# Nanobody changes against a putative Se/S carrier protein-like domain

An aromatic residue, a phenylalanine on a strand, sits at the centre of this site on a putative Se/S carrier protein-like domain-containing protein from Bacillota. The binder is a 125-residue nanobody. All structures and outcomes here are computed, not measured.

Target sequence: MTYIATFFSHFGAIRYKKLCEQAGYAAKTMPVPRTLSSSCGTCVRCEGGYVAPTGVCAQEVDRIAEVRDGGYVFIYASEEA

Starting nanobody: QVQLVESGGGSVQAGGSLRLSCVASGDIISSYTIGWFRQAPGKEREGVAALSPKFRYTYYADSVKGRFTVSLDNAKNTVYLQMNSLKPEDTALYYCAADDLDYVIPFPVSQYKYWGQGTQVTVSA

In silico complex, binder last:
């Protein structure tokens, strides 16, 4: 399973990537795909499973989508948009 | 479960405008992803626009981008499709659909659970 997270800042991307790696998943930063467009241009791609944003990460993560063959399915959105 | 009824279809000359309505009953429409689809005679049903209020996302097919706008009126539990600069190629039966999943790219017709009956749009040259 593959997930993409977007953020309000690049610091959020670095922090969430570490959270994914601590959960045992492969994670990397990359440019936000054109179809997901966000004001912060960096996202995190996480391979293996969903990592719920908790604690400090919950304030930094904008949205999380599951990658599917037909596109994306949103599974999380921050309340602070 | 939600029930959907489309209206606002009709005949218009090229360059004209129409606004389609999708009135929801039985549930709050803003808790769903709402898609607009269309089917021209002899063609497969295709996605036109989608709105995800929960995830703050809208999407438009390239063929309608800049001409069509999707919007939501929470007080009326209604989703609109404003269609401007209409072309004969836009002639089709238009459907609204709703689903629990919040799709970003769009239009997996088989994934949408709830459908309206459709409203006809005819654009003459």
């Amino acid at each position: 399973m593959t997930y993409i997270a977007t953020f309000f800042s690049h610091f959020g991307a670095i922090r969430y990537k570490k959270l994914c790696e601590q959960a045992g998943y492969a994670a990397k930063t990359m440019p936000v795909p054109r179809t997901l467009s966000s004001s912060c241009g960096t996202c995190v791609r996480c391979e293996g499973g969903y990592v719920a944003p908790t604690g400090v990460c919950a304030q930094e993560v904008d949205r999380i989508a599951e990658v599917r063959d037909g596109g994306y399915v949103f599974i999380y959105a921050s309340e602070e948009a | 479960q939600v029930q959907l009824v489309e209206s606002g279809g009709g005949s218009v000359q090229a360059g004209g405008s129409l606004r389609l309505s999708c009135v929801a009953s039985g549930d709050i429409i803003s808790s769903y992803t709402i898609g607009w689809f269309r089917q021209a005679p002899g063609k497969e049903r295709e996605g036109v626009a989608a709105l995800s209020p929960k995830f703050r996302y809208t999407y438009y097919a390239d063929s309608v981008k800049g001409r069509f706008t999707v919007s939501l009126d929470n007080a009326k539990n209604t989703v609109y499709l404003q269609m401007n600069s209409l072309k004969p190629e836009d002639t089709a039966l238009y459907y609204c659909a709703a689903d629990d999943l919040d799709y970003v790219i769009p239009f997996p017709v088989s994934q949408y659970k709830y459908w309206g009956q459709g409203t006809q749009v005819t654009v003459s040259a």

Numbering is sequential along each chain. The nanobody's CDR3 pairs with the backbone of target Tyr72 and Phe74, while CDR2 lies across Phe74 to Ala77. Each round changes the parent, the best design so far. Changed residues are always the nanobody's.

## Round 1: R56G/V104A

Arg56 in CDR2 forms a salt bridge with target Asp62, near the like-charged Arg63, and hydrogen-bonds to the Ser78 backbone. Val104 in CDR3 rests against target Leu36, Tyr72 and Phe74. Predicted binding is sharply reduced. The variant has no reliable placement, plausibly because it loses both charge pairing and hydrophobic bulk.

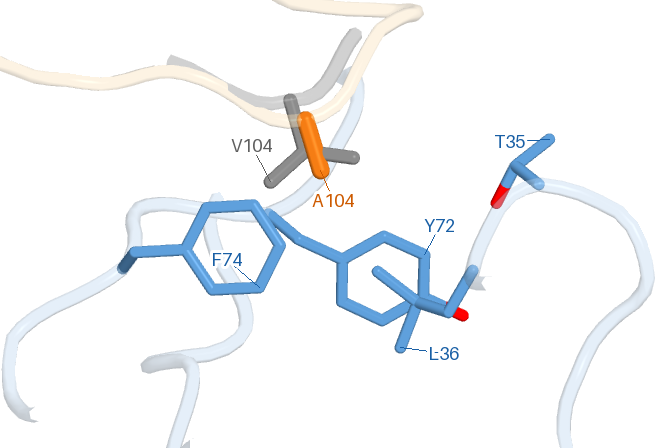
V104A beside target Leu36, Tyr72 and Phe74, with the old side chain gray, the new one orange and target residues blue. Each close-up shows one of several predicted models, with close polar atoms joined by dashes; the text counts only contacts that most of the models share.

## Round 2: R56L/Y57M

Arg56 pairs with target Asp62, while Tyr57 touches target Phe74 and hydrogen-bonds to the Thr35 backbone. Predicted affinity is much lower. The pose is uncertain, but neither replacement can reproduce those polar side-chain interactions.

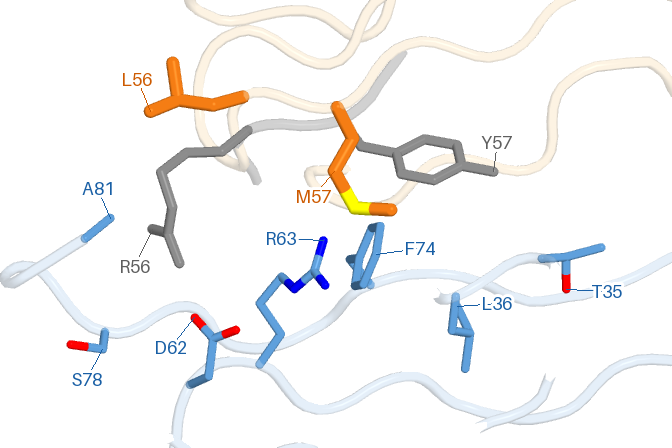
R56L/Y57M laid onto the parent's pose, near target Thr35, Asp62 and Phe74.

## Round 3: R56S/D102R

Alongside the salt-bridging Arg56, this changes CDR3 Asp102, whose backbone hydrogen-bonds to that of target Phe74. The variant ranks worse. Its contacts are unresolved; serine is neutral and probably too short to stand in for arginine.

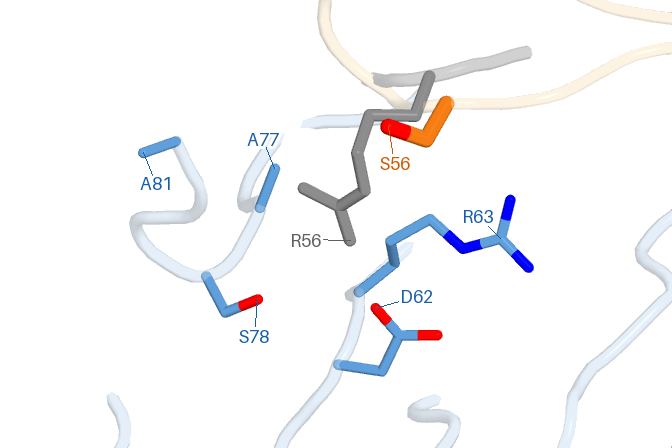
R56S near target Asp62, Arg63 and Ser78.

## Round 4: L101F/P106M

In CDR3, Leu101 only grazes target Arg68, and Pro106 brushes target Gly70. The pair is predicted to weaken binding. No dependable pose emerges, and such light contacts do not explain the loss, though removing proline may loosen the loop.

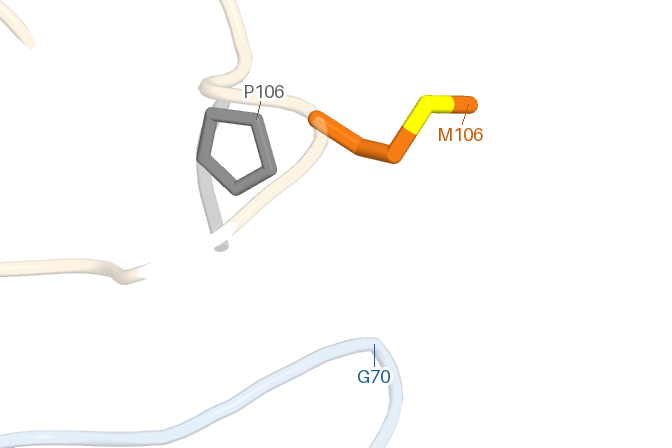
P106M beside target Gly70.

## Round 5: R56A/V104I

Arg56 reaches target Asp62, and Val104 nestles among target Leu36, Tyr72 and Phe74. Predicted affinity is lower. The model cannot settle the complex. Isoleucine keeps valine's branched, hydrophobic character, so the missing arginine is a likely cause, although crowding at 104 is possible.

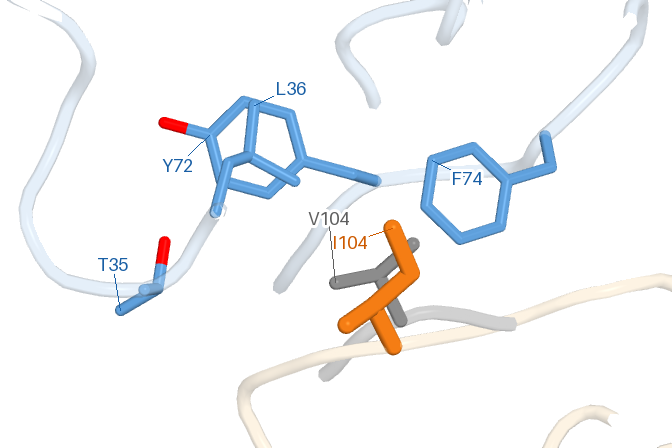
V104I among target Leu36, Tyr72 and Phe74.

## Round 6: Y57N/V104T

Tyr57 and Val104 both contact target Phe74, from different loops. Changing them is predicted to be damaging. The binder's placement is unclear, but both replacements are more polar and probably suit this hydrophobic patch less well.

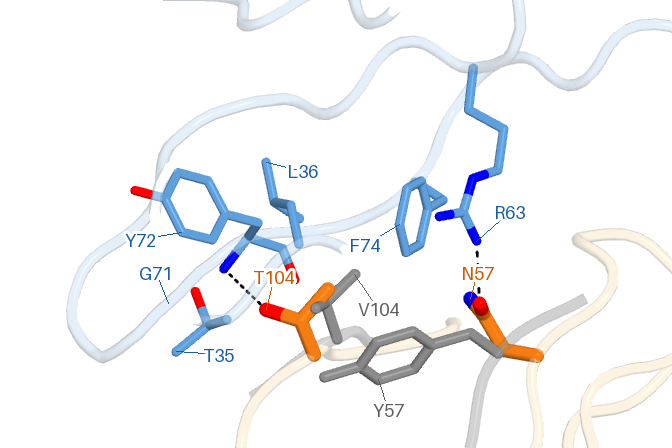
Y57N/V104T around target Thr35, Leu36, Tyr72 and Phe74.

## Round 7: F55S/D102Q

Phe55 in CDR2 covers target Phe74, Ile75, Tyr76 and Ala77, and Asp102 pairs with the Phe74 backbone. This variant ranks far worse. It lacks a trustworthy pose. Glutamine can still offer a backbone hydrogen bond, so losing the broad ring at 55 seems the likelier cause.

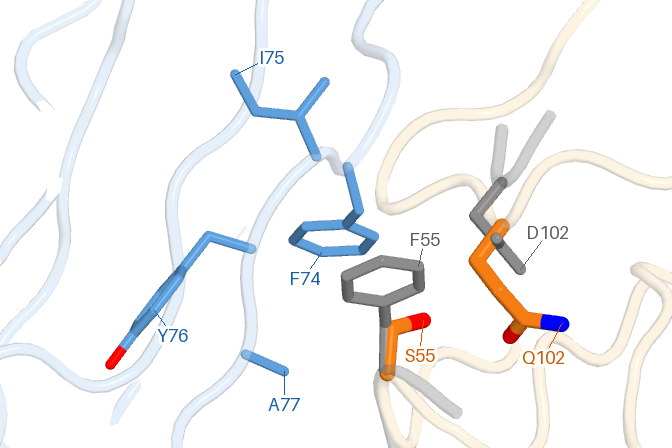
F55S/D102Q laid onto the parent's pose, along target Phe74 to Ala77.

## Round 8: F55Y/R56L/L101Q

Phe55 lies along the target strand, Arg56 pairs with target Asp62, and Leu101 skims target Arg68. The combination is predicted to weaken binding greatly. New contacts cannot be assigned. With the salt bridge also removed, this says little about tyrosine at 55.

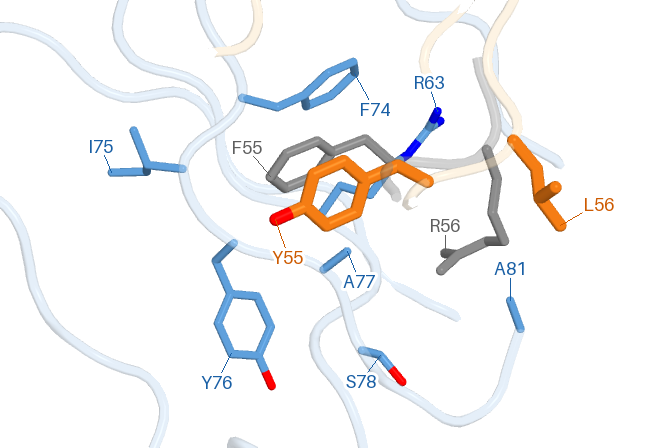
F55Y/R56L laid onto the parent's pose, near target Arg63 and Phe74 to Ser78.

## Round 9: L101V/D102Y

Leu101 makes only glancing contact with target Arg68, and Asp102 binds the target Phe74 backbone. Predicted binding is improved, and this becomes the parent.

Val101 now sits against target Val73, and Tyr102 keeps the backbone bond. Arg56 gains hydrogen bonds with target Asp62 and Arg63, and the nanobody's own Asp62 forms a salt bridge with target Arg34. The binder may be better seated overall, but neither change can be credited alone.

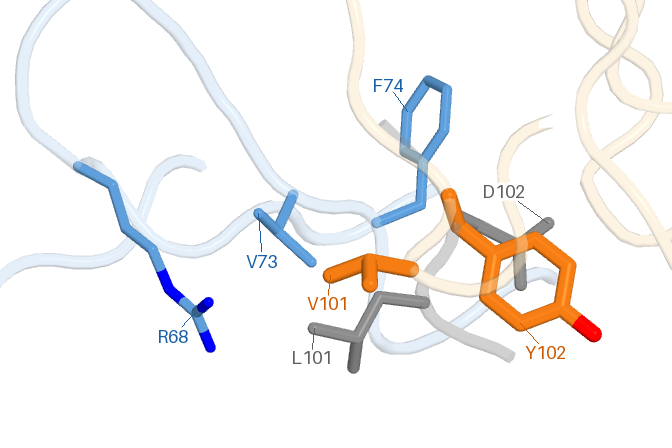
L101V/D102Y near target Arg68, Val73 and Phe74.

## Round 10: F55L/Y59L/Y102W

Phe55 spans target Phe74 to Ala77, Tyr59 in CDR2 touches target Thr35, and Tyr102 pairs with the Phe74 backbone. Predicted affinity is far lower. No pose is convincing. The leucines may cover too little surface, or tryptophan may be too bulky.

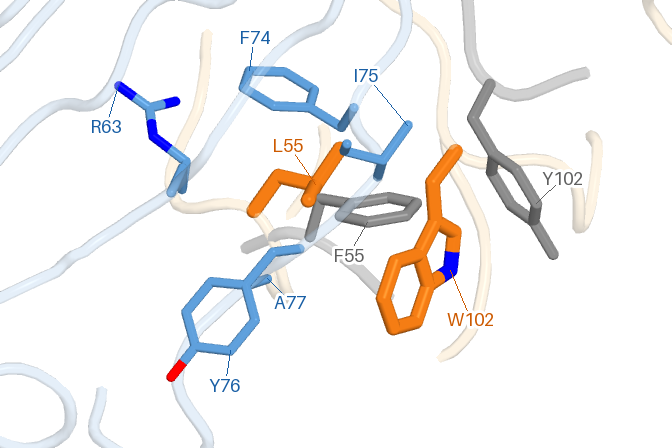
F55L/Y102W beside target Arg63 and Phe74 to Ala77.

## Round 11: V101L/Y102F/P108T

Val101 contacts target Val73, Tyr102 binds the Phe74 backbone, and CDR3 Pro108 has no consistent partner. Predicted binding is essentially unchanged, so the parent stays.

Phe102 keeps the backbone bond, while Leu101 and Thr108 make no steady contact. The salt bridge to target Arg34 disappears, as does a like-charge approach to it by nanobody Lys65. The tyrosine hydroxyl and the Val101 contact both appear dispensable here.

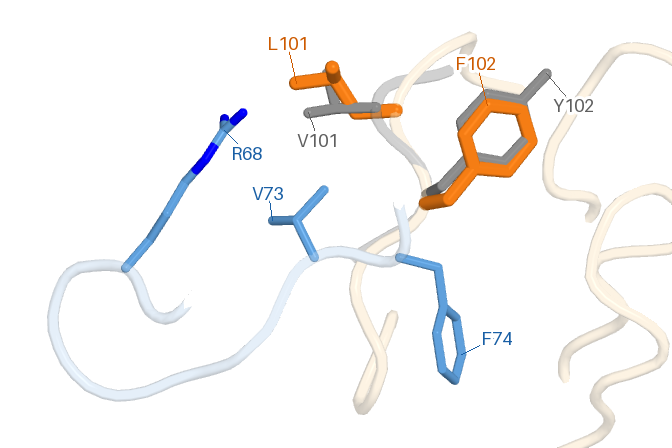
V101L/Y102F near target Arg68, Val73 and Phe74.

## Round 12: F55R/Y102F/Y103L

Phe55 and Tyr102 meet the target strand at Phe74, and CDR3 Tyr103 leans on target Val73. The set is predicted to be severely damaging. The pose is undetermined. Phe102 was tolerated in round 11, which points toward the other changes; arginine at 55 would put charge on a largely nonpolar surface near target Arg63.

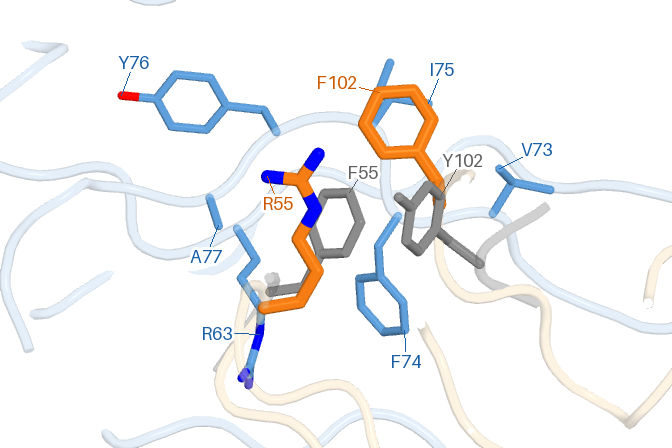
F55R/Y102F near target Arg63 and Val73 to Ala77.

## Round 13: R56Y/Y57W

In this parent, Arg56 engages target Asp62, Arg63, Ser78 and Glu80, while Tyr57 contacts target Thr35 and Phe74. Predicted binding is reduced. The binder has no well-defined position, and added aromatic bulk apparently cannot make up for the lost polar interactions.

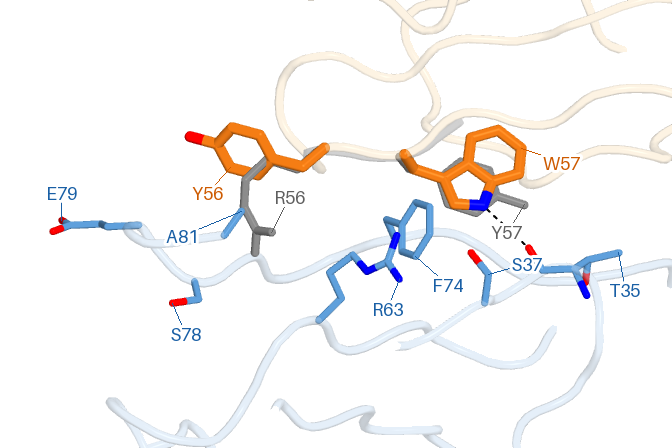
R56Y/Y57W near target Thr35, Arg63, Phe74 and Ser78.

## Round 14: S52L/Y103R

Ser52 in CDR2 has no steady partner, and Tyr103 rests on target Val73. The pair is predicted to strengthen binding and is carried forward.

Leu52 now presses against target Phe74, whereas Arg103 only brushes Tyr72 and Val73. Tyr59 leaves target Thr35, and the salt bridge to target Arg34 is lost. Extra hydrophobic cover on Phe74 is the likeliest benefit, though it is not tested alone.

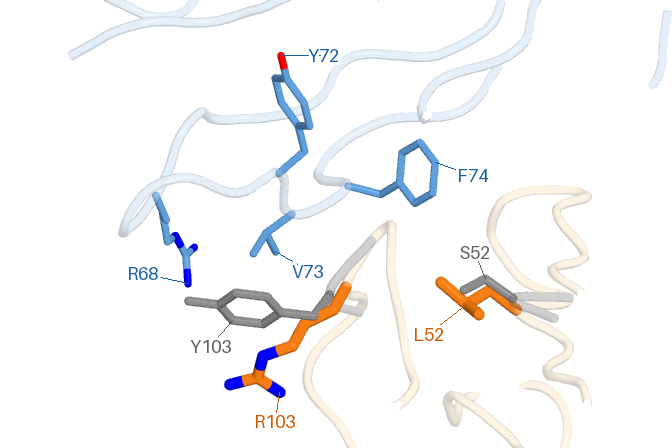
S52L/Y103R near target Tyr72, Val73 and Phe74.

## Round 15: I29V/Y102H/R103H

Ile29 in CDR1 makes no lasting target contact, Tyr102 pairs with the target Phe74 backbone, and Arg103 grazes target Tyr72 and Val73. The variant ranks better and becomes the parent.

Val29 likewise has no partner, His102 keeps the backbone bond, and His103 settles against Val73. Restoring a ring there may help, but the three effects cannot be separated.

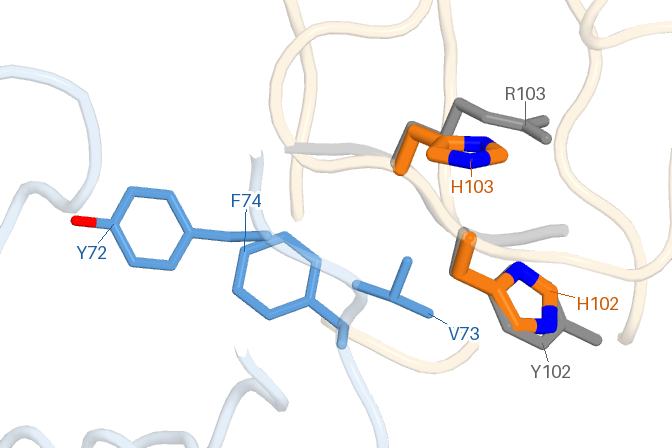
Y102H/R103H along target Tyr72, Val73 and Phe74.

## Round 16: R56Q/H102V

Arg56 holds its polar network around target Asp62 and Ser78, and His102 binds the Phe74 backbone. Predicted affinity is much lower, so the parent stays. No reliable pose is found. Glutamine can hydrogen-bond but cannot form the salt bridge, and valine may add to the loss.

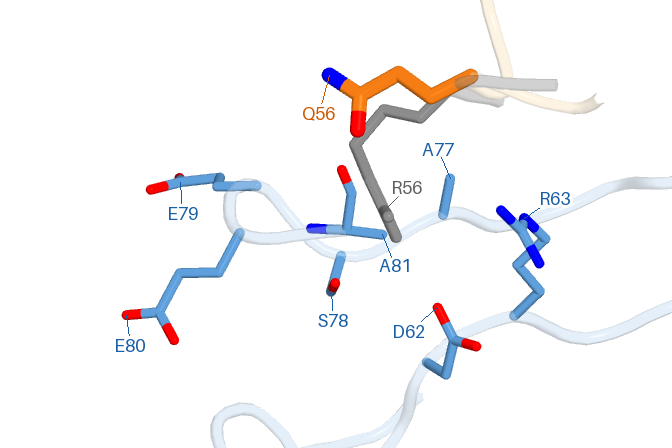
R56Q near target Asp62, Arg63, Ser78 and Glu80.

## The best design

The round 15 design carries I29V/S52L/L101V/D102H/Y103H. It ranks far better than the start, with a moderately confident predicted interface.

Final nanobody: QVQLVESGGGSVQAGGSLRLSCVASGDIVSSYTIGWFRQAPGKEREGVAALLPKFRYTYYADSVKGRFTVSLDNAKNTVYLQMNSLKPEDTALYYCAADDVHHVIPFPVSQYKYWGQGTQVTVSA

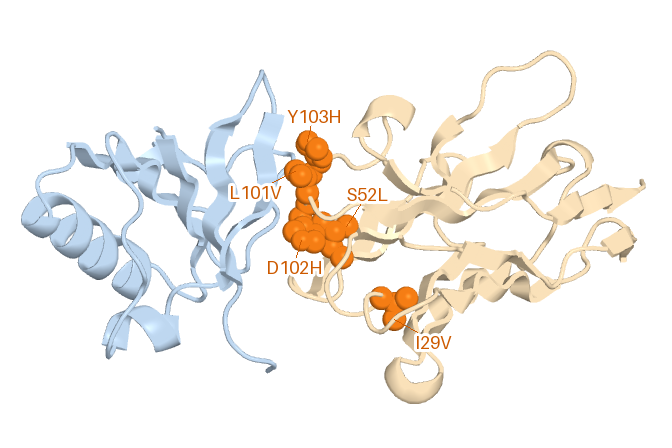
The final complex, with the target pale blue, the nanobody pale orange and side chains that differ from the start as orange spheres.

## What this target wants

The predictions favor surrounding target Phe74 with hydrophobic and aromatic side chains: nanobody Leu52, Phe55, Tyr57 and Val104, with Ile105 nearby on target Thr35. They also favor Arg56, whose length and charge suit target Asp62 and Ser78.

CDR3 should keep its backbone pairing, from position 102 to target Phe74 and from 104 to target Tyr72. Aspartate, tyrosine, phenylalanine and histidine at 102 can all preserve that bond, with the rings appearing in the better-ranked designs. Val101 and His103 cover target Val73, although both positions allow some variation.

The predictions argue against replacing Phe55, Arg56, Tyr57 or Val104, particularly by removing the charge at 56 or putting small or polar side chains around target Phe74. Every variant altering one of these four ranks worse, but each carries several changes, so their individual importance remains an inference.